# Mutating a two-helix minibinder against kinesin light chain

Target, a vertebrate kinesin light chain sequence: MWGLTMSSKDPVIEKMSQDEIMTTTRQVVQGLDALKNDYRSVLHNLNDTLRVIEHPEEQRIVEEKSSIVARSLEMITGLGEAQVMLALTNHLNAVESEKQKQRAQVRRLGQENSWLREELAGTQQKLQRSEQQVAQLEEEKKQLEFMNHLMKLNDNQPSSTNPKEMEVTTSLSVLSPWRP

Starting binder, 67 residues: MMSIEEILEELKKAQKRSKKLRKKVKKFNKDPHPSIKEIIELFDELEEFAADAAVLFIILEERASSQ

The predicted pose of the binder on its target:
Amino acid sequence: MWGLTMSSKDPVIEKMSQDEIMTTTRQVVQGLDALKNDYRSVLHNLNDTLRVIEHPEEQRIVEEKSSIVARSLEMITGLGEAQVMLALTNHLNAVESEKQKQRAQVRRLGQENSWLREELAGTQQKLQRSEQQVAQLEEEKKQLEFMNHLMKLNDNQPSSTNPKEMEVTTSLSVLSPWRP
Amino acid sequence: MMSIEEILEELKKAQKRSKKLRKKVKKFNKDPHPSIKEIIELFDELEEFAADAAVLFIILEERASSQ
Repeated sequence: MWGLTMSSKDPVIEKMSQDEIMTTTRQVVQGLDALKNDYRSVLHNLNDTLRVIEHPEEQRIVEEKSSIVARSLEMITGLGEAQVMLALTNHLNAVESEKQKQRAQVRRLGQENSWLREELAGTQQKLQRSEQQVAQLEEEKKQLEFMNHLMKLNDNQPSSTNPKEMEVTTSLSVLSPWRP
Repeated sequence: MMSIEEILEELKKAQKRSKKLRKKVKKFNKDPHPSIKEIIELFDELEEFAADAAVLFIILEERASSQ
């Protein structure tokens, strides 16, 4: 039920396997280097045995084979160290590249967030000013309508009782064109 | 084309084979009179292991480069 097949596309599992591969590869390289050193001891100890080999052809074959083994072990230990270092470098470069991409995105989003907050604050301030202007204009309109209504009553009535004096002094010079 | 799990298994086999060969080399080093046949057989095993390790390291390099 839990799937017997593992996808190599799972980033967590792939990263854990890469770390284990790098560790095991280093251990193989270390083993090869140790084997190279033990092989040198074999060659040193064989020096006396090689001198007692009676047949020149057999001595030549052993010496030729020993040269091939020595070169093979030297080449492979050097190759293994290069491969481990390359694998580690490539892994670290990939992680650093992804980290830099994420940092750039965070920086871009941070800048956009700051601009939107400033724009929102400015828009709120303009809205507040517009609301204030609308309220002032509405109050002035009420006062003008009231005064106009009183003027029409006075014009149409020949002799009415004089009301007490009414004083209206208002200046509406600020506009706030607020809309919902 | 080996999977990551197949590569890891082969590396672990190579690690065990390296330890086994190292024990053989140390045992061989204690023999004061090895025969020519024994010498050639040991050297053949060492050469074969080096070749097999080279293949694994090439495969590892290919996968590291494709990331």

The site is a long helical surface on the target. Hydrophobic residues such as the target's Ile21, Leu32, Leu35, Val42 and Ile76 meet the binder's two helices, flanked by the target's charged Glu20, Asp38 and Lys65. Every structure and binding outcome here comes from computation rather than experiment.

Each round makes two mutations in the baseline, the best design so far, so neither can be judged alone. Below, target residues are labelled as such, and all others belong to the binder.

## Round 1: positions 22 and 64

Arginine 22 to methionine and alanine 64 to glycine give a variant that is predicted to bind less favorably than the baseline.

In the first helix, Arg22 forms a salt bridge with target Asp38, whereas neutral Met22 touches only target Leu35. In the second, Gly64 lacks the methyl group that meets target Ala87. Either loss could matter, and the baseline stays.

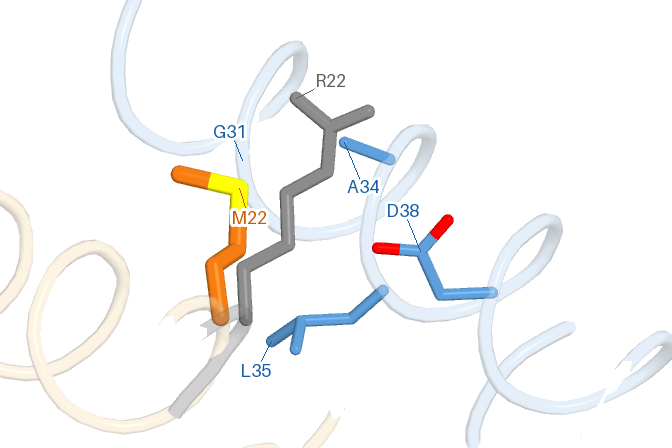
Arginine 22 to methionine beside target Ala34, Leu35 and Asp38, with the old side chain gray, the new one orange and target residues blue. The close-ups each come from a single predicted structure, whose polar contacts are dashed; some don't hold up in repeat predictions, and the text doesn't count them.

## Round 2: positions 29 and 50

For asparagine 29 to aspartate with alanine 50 to glutamate, the computed result is far weaker binding.

Asn29 hydrogen-bonds to target Asn45, and Ala50 sits against target Ser72. The variant has no reliable modelled placement, so its contacts are unknown. Burying a charge at position 50 is one plausible cost. Both mutations are dropped.

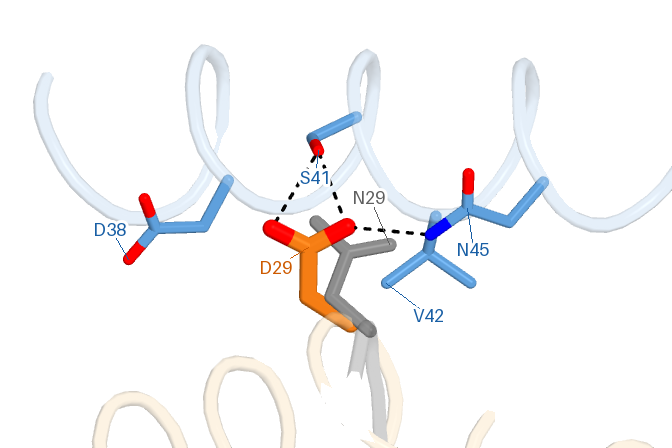
Asparagine 29 to aspartate, with target Asp38, Ser41, Val42 and Asn45.

## Round 3: positions 26 and 50

The predicted effect of lysine 26 to arginine with alanine 50 to tyrosine is detrimental.

Arg26 loses the lysine's contact with target Asp38. Tyr50 reaches target Leu32, Leu35, Val69 and Ile76, but Glu47 loses its salt bridge to target Lys65. The bulky ring may disturb the surrounding fit despite its added contacts. Neither is kept.

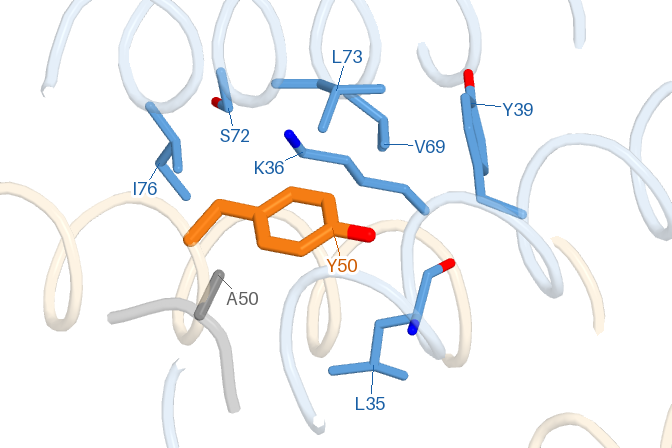
Alanine 50 to tyrosine among target Leu35, Val69, Ser72 and Ile76.

## Round 4: positions 22 and 60

With arginine 22 to lysine and leucine 60 to glutamine, the binder is predicted to hold the target less tightly.

Lys22 stays positive yet loses the bridge to target Asp38, suggesting that arginine's reach and shape matter too. Gln60 hydrogen-bonds to target Thr25, which leucine only grazes. The baseline stands.

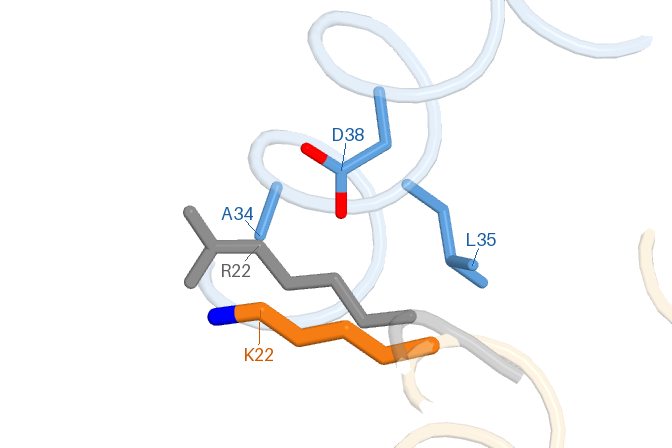
Arginine 22 to lysine near target Ala34, Leu35 and Asp38.

## Round 5: positions 15 and 60

After glutamine 15 to leucine and leucine 60 to methionine, binding is expected to increase.

Leu15 gives up a hydrogen bond to target Gln27 but lies against both that residue and target Val28. Flexible Met60 reaches target Gln83. Better nonpolar packing may explain the gain, although Ala14 and Phe57 lose touch with target Val28. This variant becomes the baseline.

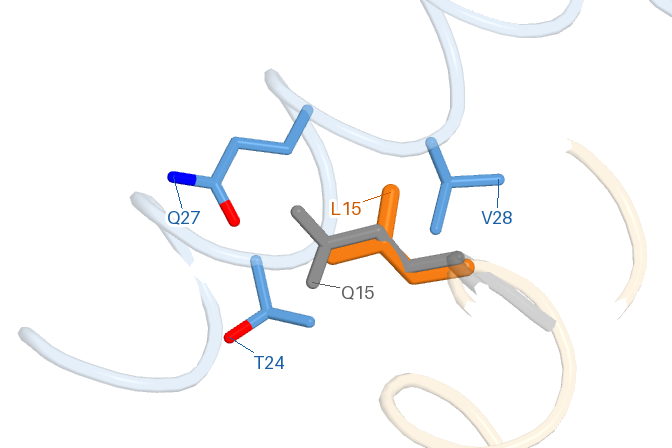
Glutamine 15 to leucine beside target Thr24, Gln27 and Val28.

## Round 6: positions 25 and 53

In the modelled complex, the variant with valine 25 to phenylalanine and alanine 53 to arginine is predicted to bind less favorably than the baseline.

Phe25 extends from target Asp38 to target Leu35, Tyr39 and Val42, while neighboring Phe28 loses target Val42 and Leu46. One ring may displace the other. Arg53 retains alanine's contact with target Ile76 but brings charge to a hydrophobic spot. Both are discarded.

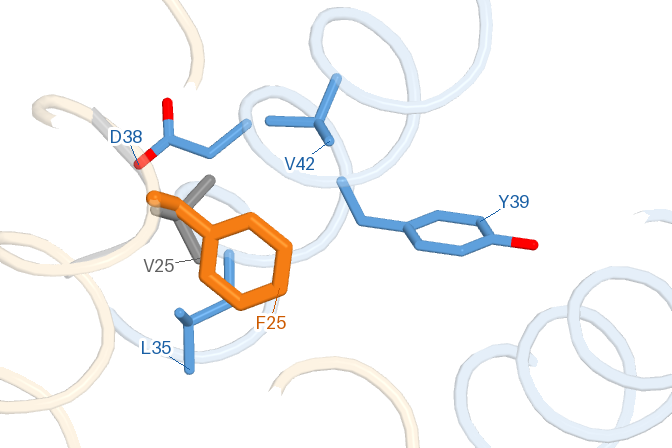
Valine 25 to phenylalanine, with target Leu35, Asp38, Tyr39 and Val42.

## Round 7: positions 36 and 57

Isoleucine 36 to leucine with phenylalanine 57 to leucine yields much weaker computed binding.

Phe57, in the second helix, spans target Leu32, Ile76, Leu79, Gly80 and Gln83. The smaller leucine retains only target Leu79, probably leaving this patch underfilled. Leu36 also loses target Ile53. The baseline is unchanged.

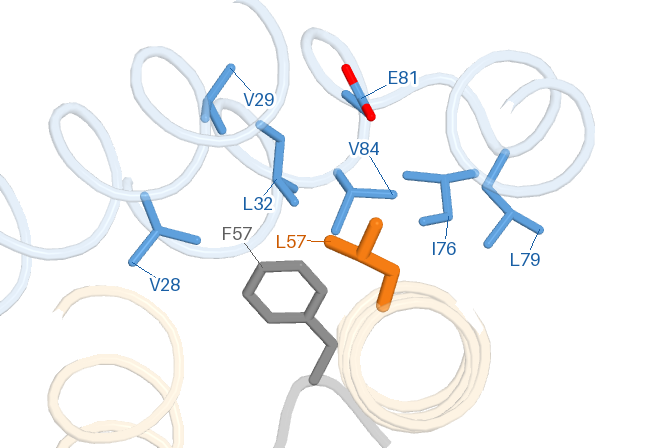
Phenylalanine 57 to leucine among target Leu32, Ile76, Leu79 and Val84.

## Round 8: positions 8 and 22

The modelled effect of leucine 8 to phenylalanine with arginine 22 to phenylalanine is strongly detrimental.

Leu8 normally rests on target Glu20 and Ile21, and phenylalanine cannot replace Arg22's salt bridge. The variant cannot be placed with confidence, so any explanation is tentative. It is set aside.

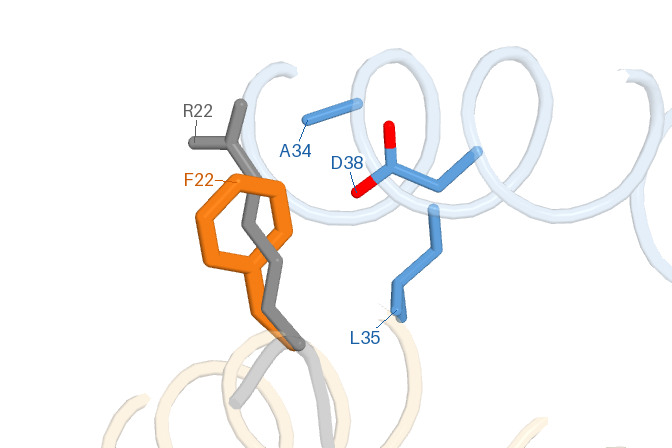
Arginine 22 to phenylalanine, with target Ala34, Leu35 and Asp38.

## Round 9: positions 15 and 47

The variant with leucine 15 to alanine and glutamate 47 to glutamine is predicted to bind about as tightly as the baseline.

Ala15 hardly reaches target Gln27 and Val28, but Ala14 and Phe57 regain the latter, perhaps compensating. Gln47 keeps target Ile68 and loses the bridge to target Lys65, which therefore looks dispensable. The baseline stays.

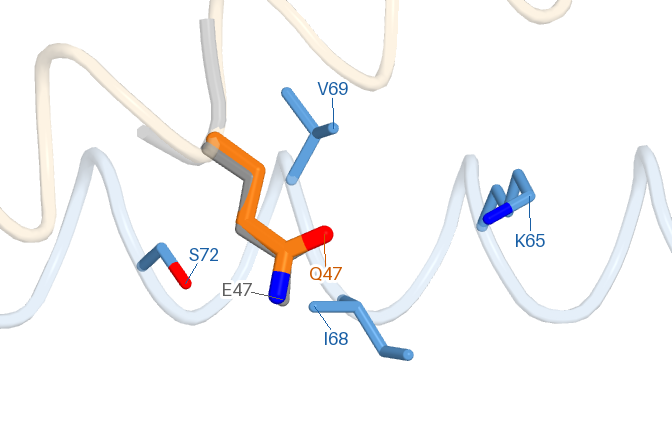
Glutamate 47 to glutamine near target Lys65 and Ile68.

## Round 10: positions 5 and 57

With glutamate 5 to leucine and phenylalanine 57 to tyrosine, binding is expected to decrease.

Position 5 makes little target contact in either form. Tyr57 keeps target Leu32 and Leu79 and gains target Val84, but loses target Ile76, Gly80 and Gln83. Its hydroxyl may suit this largely nonpolar patch poorly. Neither mutation is retained.

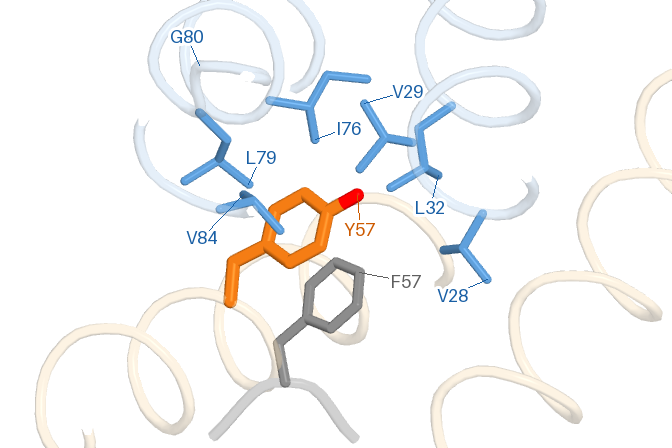
Phenylalanine 57 to tyrosine among target Leu32, Ile76, Leu79 and Val84.

## Round 11: positions 12 and 57

Lysine 12 to glutamate with phenylalanine 57 to histidine makes the modelled binding less favorable.

Charge reversal removes Lys12's bridge to target Glu20, and Glu12 meets target Thr24 instead. The smaller, more polar His57 lies against target Gly78, Leu79 and Ala82. The binder shifts, with Ile4 and Leu11 leaving target Ile21. The baseline holds.

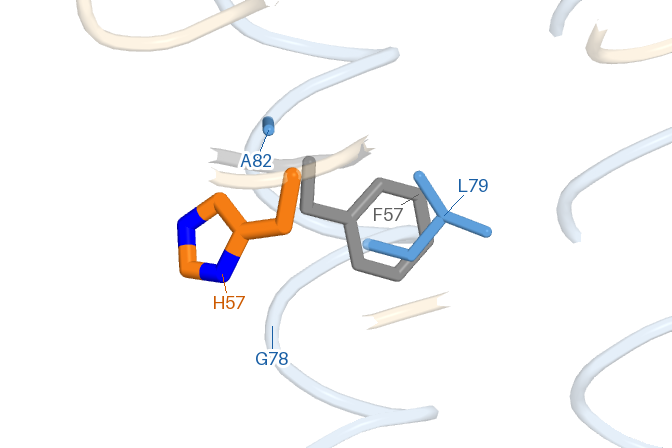
Phenylalanine 57 to histidine near target Gly78, Leu79 and Ala82, with the old binder overlaid on the new pose.

## Round 12: positions 28 and 36

Computed binding is weaker for phenylalanine 28 to tyrosine with isoleucine 36 to leucine.

Phe28 covers target Val42 and Leu46, whereas Tyr28 only brushes the valine. Leu36 again keeps target Glu58 but loses target Ile53. Packing around the turn between the binder's helices seems to loosen, and both are dropped.

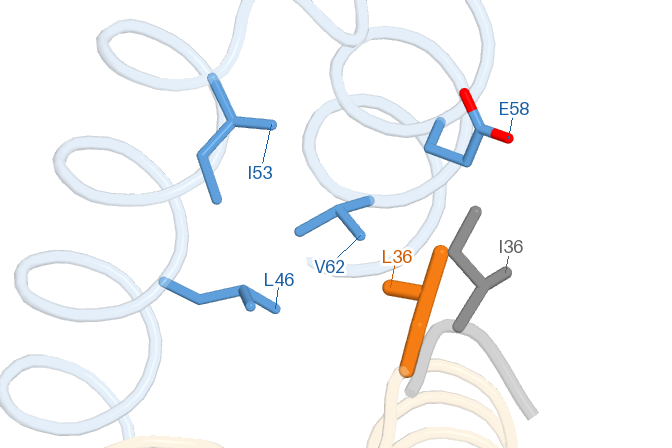
Isoleucine 36 to leucine, with target Leu46, Ile53, Glu58 and Val62.

## Round 13: positions 47 and 60

The predicted effect of glutamate 47 to methionine with methionine 60 to tyrosine is roughly neutral.

Met47 trades a salt bridge for packing along target Lys65, Ile68 and Val69. Tyr60 hydrogen-bonds to target Gln18 and Asn90 and touches target Ile21 and Leu86. Lys12 loses its bridge to target Glu20, so gains and losses may cancel. The baseline remains.

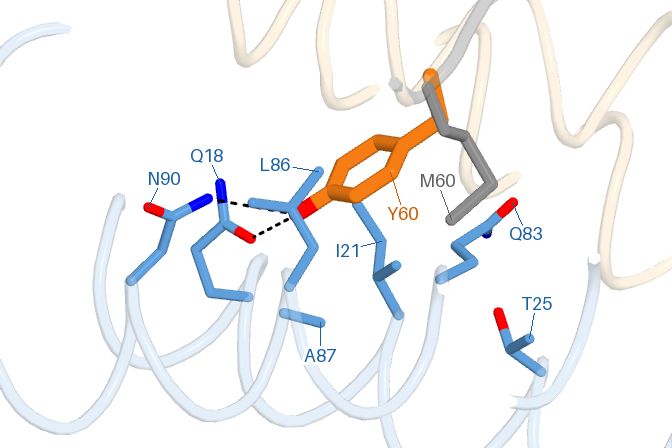
Methionine 60 to tyrosine among target Gln18, Ile21, Leu86 and Asn90.

## Round 14: positions 7 and 63

With isoleucine 7 to leucine and arginine 63 to tryptophan, the binder is predicted to grip the target more tightly.

Leu7 settles against target Ile21, which isoleucine scarcely reaches. Arg63 has no stable target contact, but Trp63 meets target Ile21, Leu88 and His91. Phe57 and Met60 also gain target Val84. Burying more hydrophobic surface where the binder's ends meet probably helps. Both mutations enter the baseline.

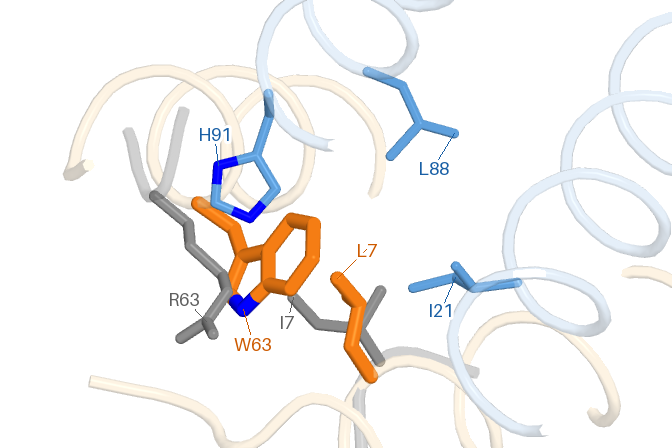
Arginine 63 to tryptophan and isoleucine 7 to leucine beside target Ile21, Leu88 and His91, with the old binder overlaid on the new pose.

## Round 15: positions 29 and 43

Following asparagine 29 to tyrosine and phenylalanine 43 to valine, binding is expected to rise.

Tyr29 abandons hydrogen bonds to target Ser41 and Asn45 and finds no lasting partner. Val43 gives up target Val42, Leu46 and Ser66, keeps target Lys65 and Val69, and adds target Ile68. Ile36, Ile39 and Leu42 gain contacts, so the smaller residue may let the second helix seat better, though the contacts do not settle the cause. Both carry forward.

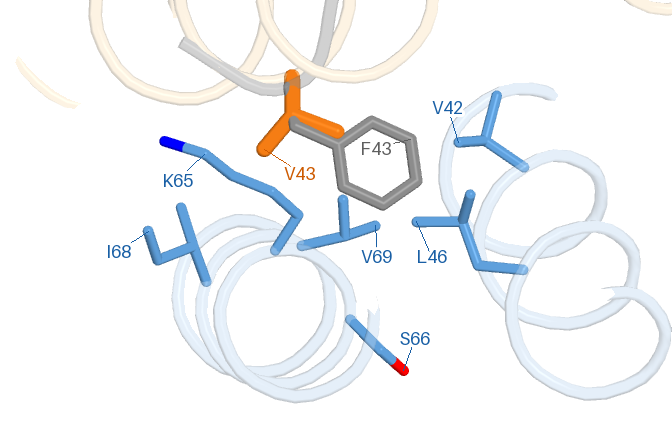
Phenylalanine 43 to valine, with target Val42, Leu46, Lys65, Ile68 and Val69.

## Round 16: positions 25 and 50

The variant with valine 25 to leucine and alanine 50 to leucine is predicted to bind less favorably than the baseline.

Leu25 adds target Leu35 and Tyr39, and Leu50 adds target Leu73. Yet Ile36 and Ile40 lose target Ile61, and Ile39 loses target Lys65. Extra bulk mid-interface may unseat the start of the second helix. Neither is kept.

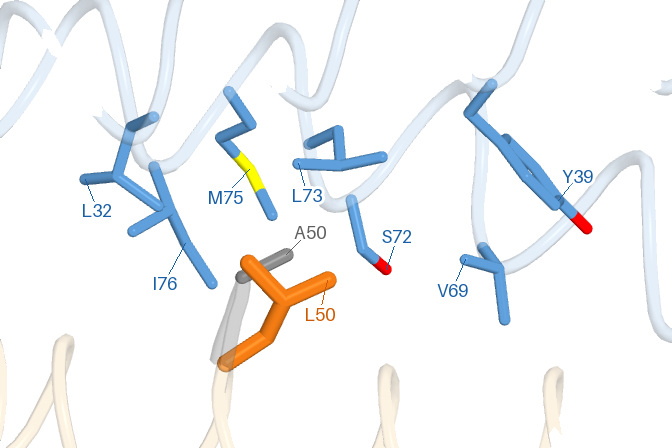
Alanine 50 to leucine beside target Ser72, Leu73 and Ile76.

## Round 17: positions 15 and 60

Leucine 15 to lysine with methionine 60 to valine leaves computed binding essentially unaltered.

Lys15 hydrogen-bonds to target Gln27, while Ala14 takes over the leucine's contact with target Val28. Val60 keeps target Val84 and adds target Leu88. Both positions appear tolerant, and the baseline stays.

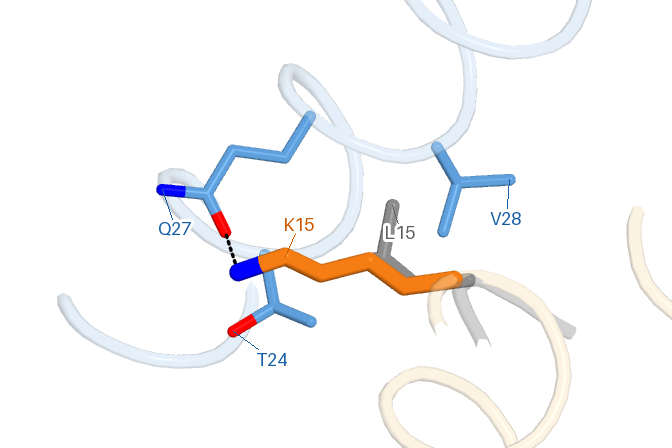
Leucine 15 to lysine near target Thr24, Gln27 and Val28.

## What the predictions favor

The best design comes from round 15 and is predicted to bind far better than the start, with a confidently modelled interface. It carries Leu7, Leu15, Tyr29, Val43, Met60 and Trp63.

Final binder: MMSIEELLEELKKALKRSKKLRKKVKKFYKDPHPSIKEIIELVDELEEFAADAAVLFIIMEEWASSQ

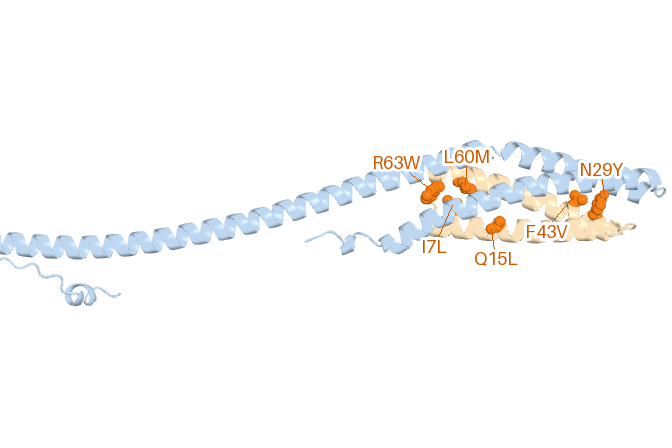
The final complex, with the target pale blue, the binder pale orange and side chains that differ from the start as orange spheres.

Although every inference rests on paired mutations, the predictions favor a long hydrophobic face with carefully sized side chains. Leu7, Leu8 and Leu11 cover target Ile21. Phe57 fills the patch around target Leu32 and Leu79, and Trp63 covers target Leu88, His91 and Leu92. Near the turn, the favored design keeps Phe28 and Ile36, with a compact valine at 43.

Among charged residues, arginine at 22 is preferred opposite target Asp38. Lys12 and Asp44 also pair with target Glu20 and Lys65, while positions 15, 47 and 60 accept varied chemistry.

The predictions argue against enlarging Val25 or Ala50, putting charge at 50 or 53, making position 57 smaller or more polar, and replacing Arg22. On this target, an added contact seems useful only when the neighboring packing still fits.